Biochemist: The target is a DNA polymerase beta domain protein region from Thermoprotei.

Target sequence: MPTLVDLLLDVKRIRDRILNNIDYYLSRIKDVVLRLDPNAELMLIGSYVRGNFRPDSDVDVLIISDVYGDDPHKYVELVMSIIKEVGDDALLVFEFHVISRETYSEWYSKFIDIYRII

Starting minibinder: MDKEEFKRVVKDVASKMGMTVTDEEIDFIRDEMGENKLKKDLPESYEEFVLRIMYKVAVILKLLKALQ

A model of the two together, with the target as the first chain:
Amino acid sequence: MPTLVDLLLDVKRIRDRILNNIDYYLSRIKDVVLRLDPNAELMLIGSYVRGNFRPDSDVDVLIISDVYGDDPHKYVELVMSIIKEVGDDALLVFEFHVISRETYSEWYSKFIDIYRII
Amino acid sequence: MDKEEFKRVVKDVASKMGMTVTDEEIDFIRDEMGENKLKKDLPESYEEFVLRIMYKVAVILKLLKALQ
């Protein structure tokens, strides 16, 4: 049985590698998403852009897509396409939130105050 | 997501990956996720929230089993 320390170190090592190369990962994620839906828009939200990111925080990526948004089956399809391109270890760092333009307009303007366009 | 729902989620993920999981491993995975990640705080369906959890669980479970 592996020690808790061994597994924590492996997770931390993988996360640090991805975070140290985050622009590469974000560029590749954007390329995949726009290839599948050229009208999609991607934003960084949450603690990463607020400046209160902690070592165990995720990088929250909001994907606005009428092709993939608001549908659990399409969510699975999109996330599978992303991790095929960048590797499933990316999910130790990134959280993907996939919504329609309508959901973005109805809810986002009320609740998300800081973001960065990818 | 409460502890009993999380346990069901982890067991479902493990089954889909052709693996078994112990209660001790479930507790470890929950600790790695962190309580803040187990809160639904964005405009998404509950099913989409659960799927995000399932994918992260799968990655951690893969790493845990690779060390054994």

Structural biologist: All structures and outcomes here are computed predictions, unconfirmed by experiment.

Biochemist: The first design edits the binder with N36H, E44K, I60V and L67I. How does it fare?

Structural biologist: It scores below the start, which remains the incumbent, our best design so far. L67, on the binder's third helix, rests against target D6 and L7, while the other three residues have little or no contact. Branching at position 67 might spoil that fit, but the variant has no reliable pose in which to check.

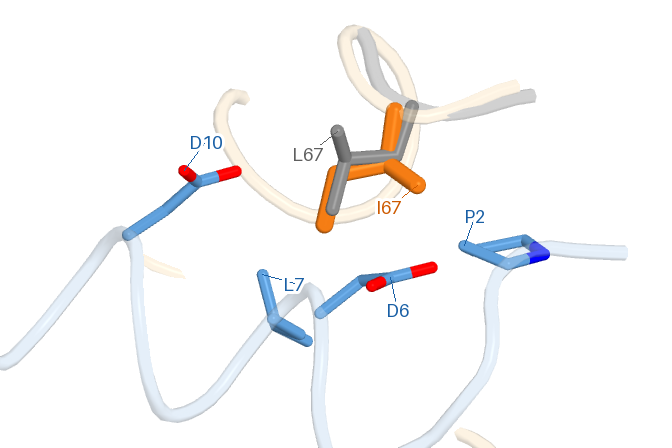
L67I overlaid on the earlier pose, with the old side chain gray, the new one orange and target P2, D6, L7 and D10 blue. Only one of the repeated predictions is pictured each time, with dashes for its possible hydrogen bonds; only those that persist from model to model count as bonds in the text.

Biochemist: What about K37Y alone?

Structural biologist: That is expected to hurt badly. This binder loop lysine hydrogen-bonds to the backbone of target D56 and lies against D58. The variant cannot be placed confidently, but a bulky, neutral ring plausibly suits that acidic patch less than a flexible, positive side chain.

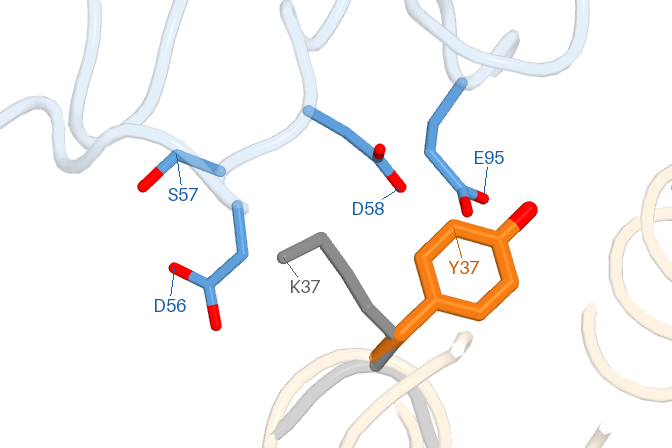
K37Y overlaid on the earlier pose, near target D56, D58 and E95.

Biochemist: And K37V, L51P, R52N and L64D together?

Structural biologist: They come out far behind, with no dependable pose. Besides removing K37, they replace L51, which sits on target P72, Y75 and V76; R52, which forms a salt bridge with target E95; and L64, which meets target L7. Proline may disrupt the third helix, and aspartate is a poor partner for leucine, but I cannot single out a cause.

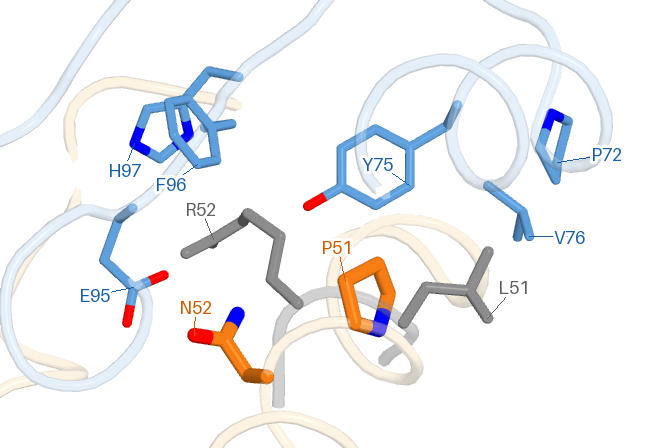
L51P and R52N overlaid on the earlier pose, near target P72, Y75, V76 and E95.

Biochemist: What does E48T do?

Structural biologist: It scores far above the start and becomes the incumbent. The glutamate, on the third helix, touches target P72 and hydrogen-bonds to the backbone of D71. Threonine instead settles against target Y75. A compact, neutral side chain probably fits beside that ring while removing a negative charge near D71.

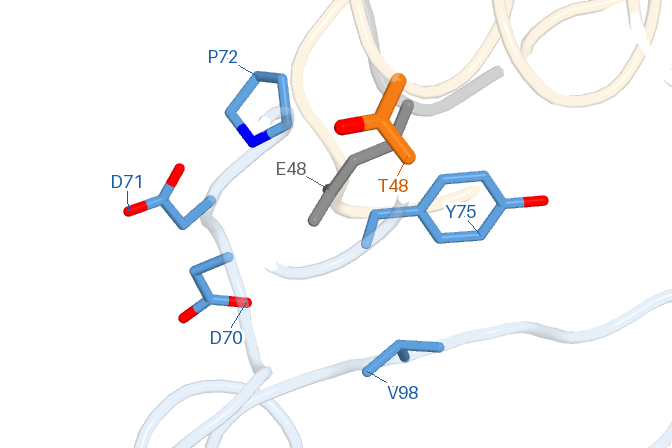
E48T with target D71, P72 and Y75.

Biochemist: With T48 carried forward, how do F28M and P43M fare?

Structural biologist: The pair falls far behind. On the binder's second helix, F28 covers target L4, L7 and L8, and methionine misses L7. In the loop, P43 meets target T103 and W107, and methionine keeps only W107. Both replace a rigid shape with a flexible one, so either could be responsible.

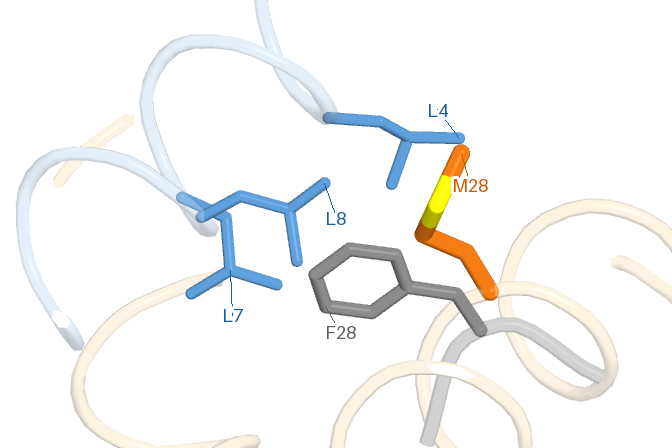
F28M with target L4, L7 and L8.

Biochemist: How about E32Y with L67S?

Structural biologist: That scores far below the incumbent. Tyrosine, on the second helix, makes fuller contact with target L8 and V11 than glutamate does. Serine, however, gives up the leucine's packing against target D6 and L7 and only grazes T3 and D10. That loss may outweigh anything tyrosine adds.

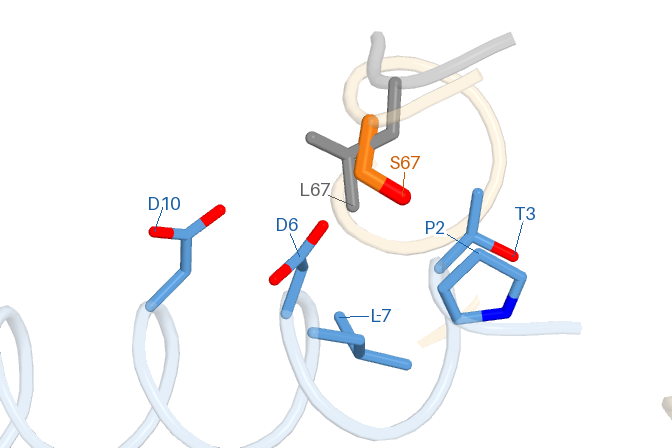
L67S with target T3, D6, L7 and D10.

Biochemist: And L63W by itself?

Structural biologist: It is expected to hurt considerably. Tryptophan keeps this third-helix position's contact with target I14 and adds a hydrogen bond to D89. Meanwhile, binder V59 loses target D88, and binder L67 shifts from target D6 to D10. The large ring may disturb its neighbors, though the contacts do not clearly explain so large a drop.

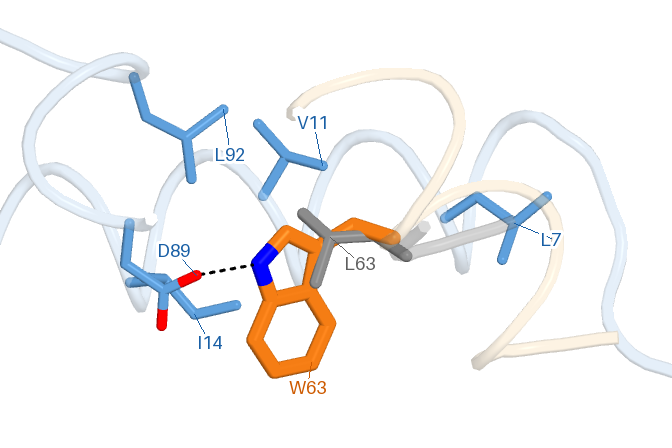
L63W with target I14, D89 and L92.

Biochemist: What happens with E32M, G34D, L42Y and Y55M?

Structural biologist: The design comes out far behind. Neither M32 nor D34 holds a consistent contact, while Y42 reaches target I45 and Y108 as well as H97. On the third helix, Y55 spans target Y75, V76, V79, M80 and L91, whereas methionine here keeps just V79 and M80. Reduced coverage of that hydrophobic patch could matter, but no edit is isolated.

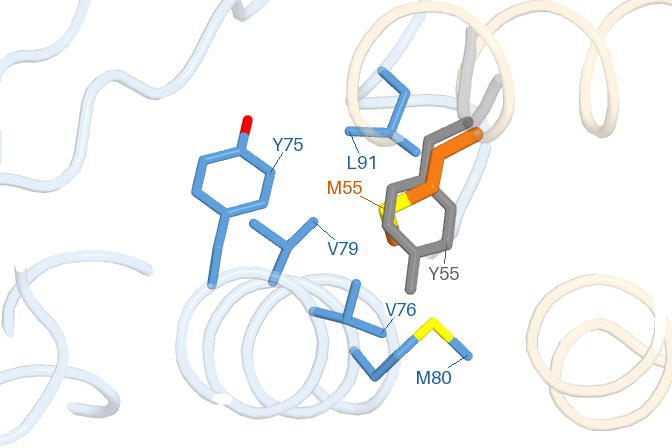
Y55M with target Y75, V76, V79, M80 and L91.

Biochemist: Suppose R52N is paired with L63W?

Structural biologist: That comes out about level, so the incumbent stays. Asparagine gives up the arginine's salt bridge to target E95 but still touches it, and hydrogen-bonds to Y75. Tryptophan again meets target I14 and D89. Since L63W alone scores far lower, R52N appears to compensate here, perhaps through its new hydrogen bond or one that appears between binder E44 and target H97.

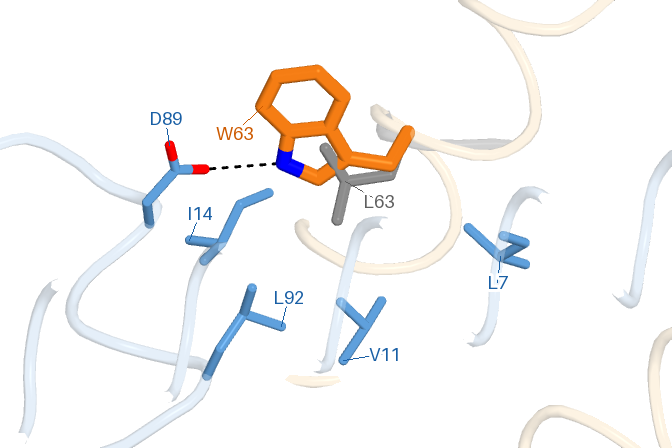
L63W with target L7, V11, I14 and D89.

Biochemist: What is the prediction for P43L?

Structural biologist: It scores far below the incumbent. Proline nestles against target T103 and W107, but leucine finds no lasting partner. The binder shifts, and its K37 loses a salt bridge to target E95. Proline restricts the backbone, so it probably holds this loop in a shape that supports neighboring contacts.

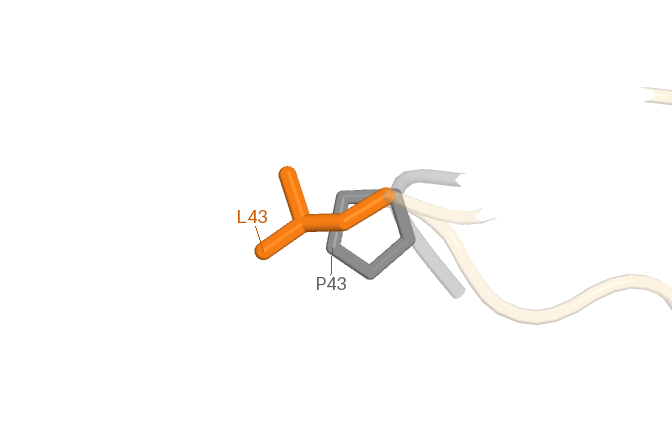
P43L with the old binder overlaid on the new pose and no target residue close enough to draw.

Biochemist: And E32S with E47Y?

Structural biologist: Together they are expected to hurt a great deal. Position 32 goes from brushing target L8 and V11 to no stable contact. At position 47, on the third helix, tyrosine lies against target P72 just as glutamate does. These small contact changes leave the result unexplained.

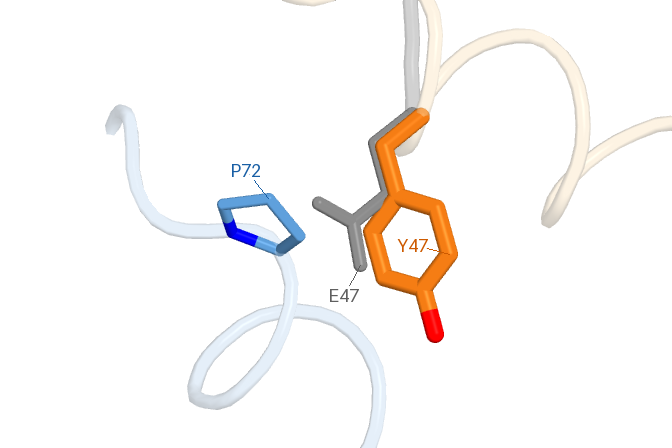
E47Y with target P72.

Biochemist: How does E32M do alongside D41K?

Structural biologist: This design comes out ahead, and both edits join T48 in the incumbent. Methionine lies across target L7, L8 and V11, a nonpolar surface that glutamate hardly reaches. In the loop, D41 has no regular partner, while lysine forms a salt bridge with target E95, taking over from binder K37. Both changes make chemical sense, and the credit cannot be divided.

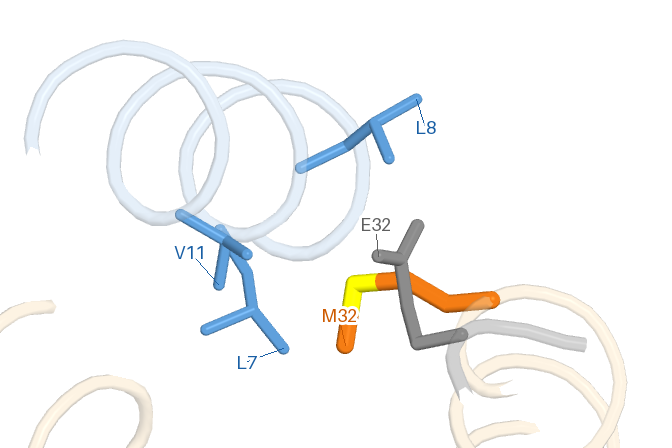
E32M with target L7, L8 and V11.

Biochemist: From there, what do M32E and K41E do?

Structural biologist: They score below the incumbent. Glutamate at 32 only skims target L8 and V11, and glutamate at 41 loses the bridge to target E95, whose charge it now shares. This fits a preference for a nonpolar residue at 32 and a positive one at 41, though again they change together.

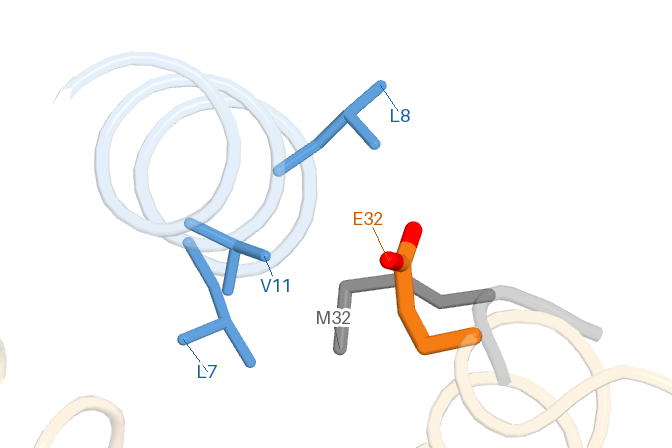
M32E with target L7, L8 and V11.

Biochemist: What about E47I alone?

Structural biologist: It lands far behind in the prediction. Glutamate sits against target P72, and with isoleucine the binder's placement becomes uncertain. Glutamate may suit this part of the helix better than a bulky hydrophobic residue, which would also fit the design containing E47Y, but that is an inference.

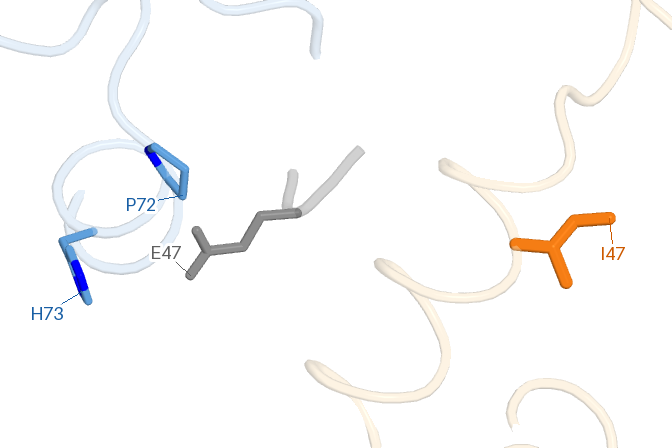
E47I overlaid on the earlier pose, near target P72 and H73.

Biochemist: And K41E with L64K?

Structural biologist: That scores far below the incumbent. Position 41 again loses its salt bridge to target E95. Lysine at 64 still touches target L7, but brings a charge to a hydrophobic contact. Either change could be costly.

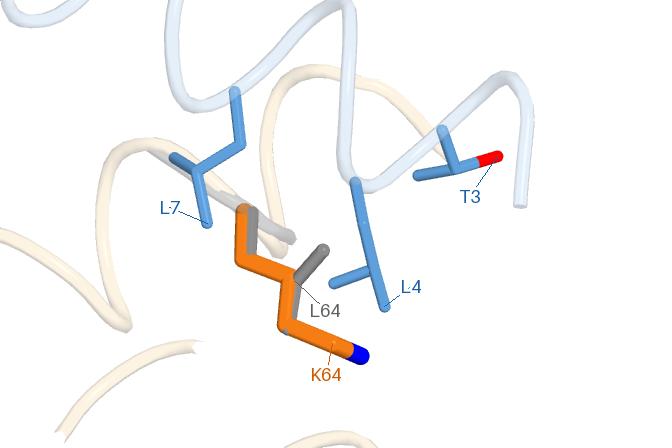
L64K with target T3, L4 and L7.

Biochemist: How do V59M and L67V compare?

Structural biologist: They are expected to hurt. On the third helix, methionine keeps valine's contacts with target D88, L91 and L92 and adds D89, while binder K62 loses its salt bridge to that aspartate. The shorter side chain at 67 no longer reaches target L7. Those losses may exceed the value of the extra packing.

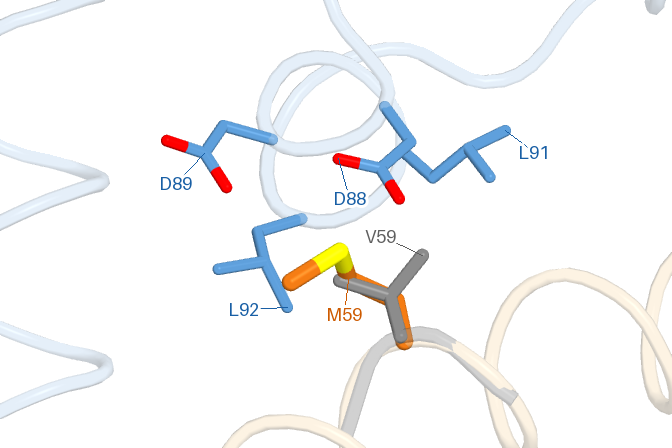
V59M with target D88, D89, L91 and L92.

Biochemist: What comes of L42H, L51W, Y55M and L64F?

Structural biologist: The design scores above the incumbent and replaces it. Histidine rests on target W107, which L42 only brushes, and phenylalanine extends position 64's reach from target L7 to T3 and L4. Tryptophan keeps target V76 but leaves P72, while methionine keeps V76 and V79 and trades M80 for Y75. Fuller packing by the rings at 42 and 64 may contribute, but the gain belongs to the set. Y55M also appears in a design that falls far behind, so its own effect is unclear.

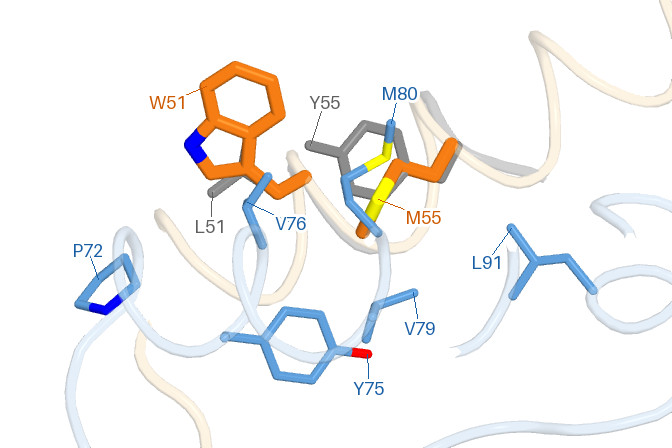
Y55M and L51W with target P72, Y75, V76, V79 and M80.

Biochemist: On that background, what about H42Y, R52L, V59M and F64D?

Structural biologist: They come out far behind, without a trustworthy pose. Leucine cannot reproduce the salt bridge from R52 to target E95, and aspartate puts a charge where F64 covers target T3, L4 and L7. Those are plausible causes, although the edits facing target W107 and the patch around L91 may also count.

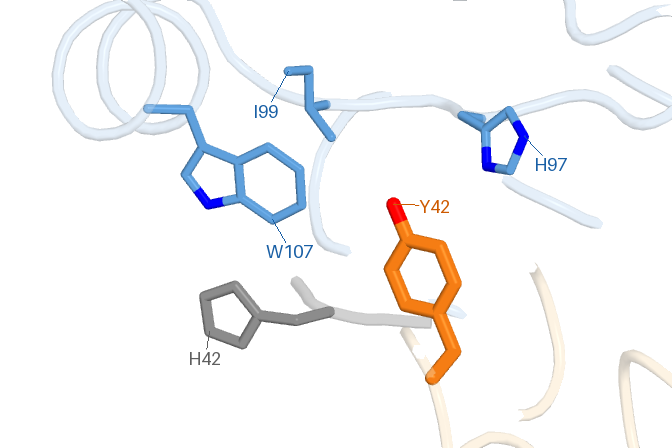
H42Y overlaid on the earlier pose, near target H97, I99 and W107.

Biochemist: And K37Q, L63F, F64I and L67F?

Structural biologist: That combination scores far below the incumbent. Glutamine hydrogen-bonds to target D58, but loses lysine's salt bridge there and its bond to the D56 backbone. Isoleucine scarcely reaches target L7, leaving the T3 and L4 contacts behind. F63 adds target D89 and L92, and F67 swaps target D6 for P2 and D10, but these new contacts apparently do not compensate.

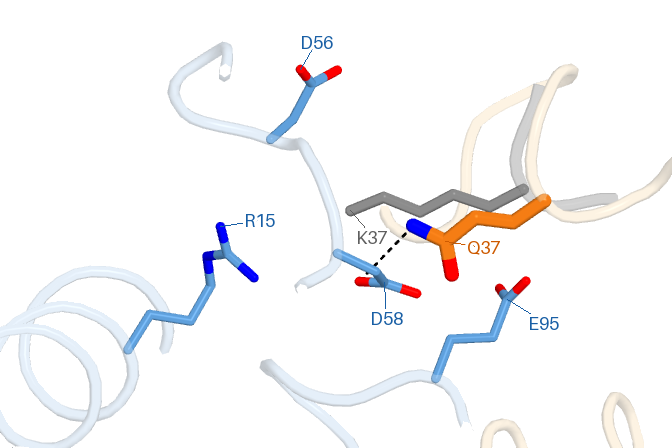
K37Q with target R15, D56, D58 and E95.

Biochemist: Which design is best overall?

Structural biologist: The one carrying E32M, D41K, L42H, E48T, L51W, Y55M and L64F. It scores far above the start, and its interface is predicted with confidence.

Final sequence: MDKEEFKRVVKDVASKMGMTVTDEEIDFIRDMMGENKLKKKHPESYETFVWRIMMKVAVILKLFKALQ

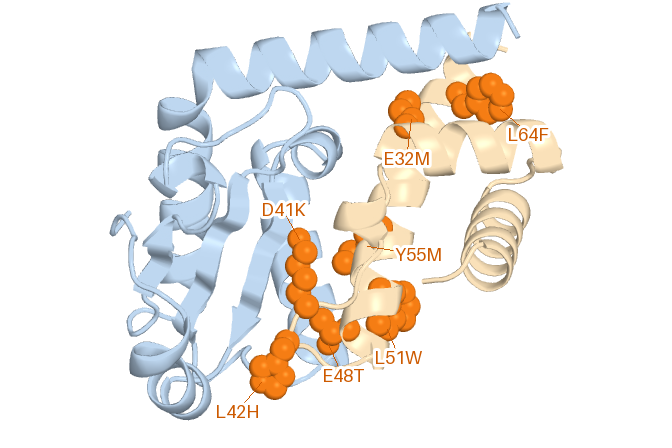
The whole final complex, with the target pale blue, the binder pale orange and side chains that differ from the start as orange spheres.

Biochemist: So what does this target want from a binder?

Structural biologist: The predictions favor nonpolar cover for the target helix bearing L4, L7, L8, V11 and I14, supplied by binder F28, M32, I60, L63, F64 and L67. Around target Y75, V76 and V79, they favor a small, neutral threonine at 48, the only edit that comes out ahead on its own, with hydrophobic residues at 51 and 55. Binder V59 covers target L91 and L92, while H42 and a rigid P43 meet target W107.

The target's acidic residues are matched with positive side chains: binder K37 and K56 at D58, K41 and R52 at E95, and K62 at D88 and D89. Position 52 also accepts a hydrogen-bonding asparagine, at least alongside W63.

The clearest edits to avoid are K37Y, P43L, E47I and L63W, each expected to hurt greatly when made alone. Combined edits also argue, less directly, against a charge at 64, an acid at 41, a shorter side chain at 67 and proline within the third helix. Extra bulk often adds contacts yet comes out behind, so the predictions favor packing that also preserves the loop's shape and the charge pairs.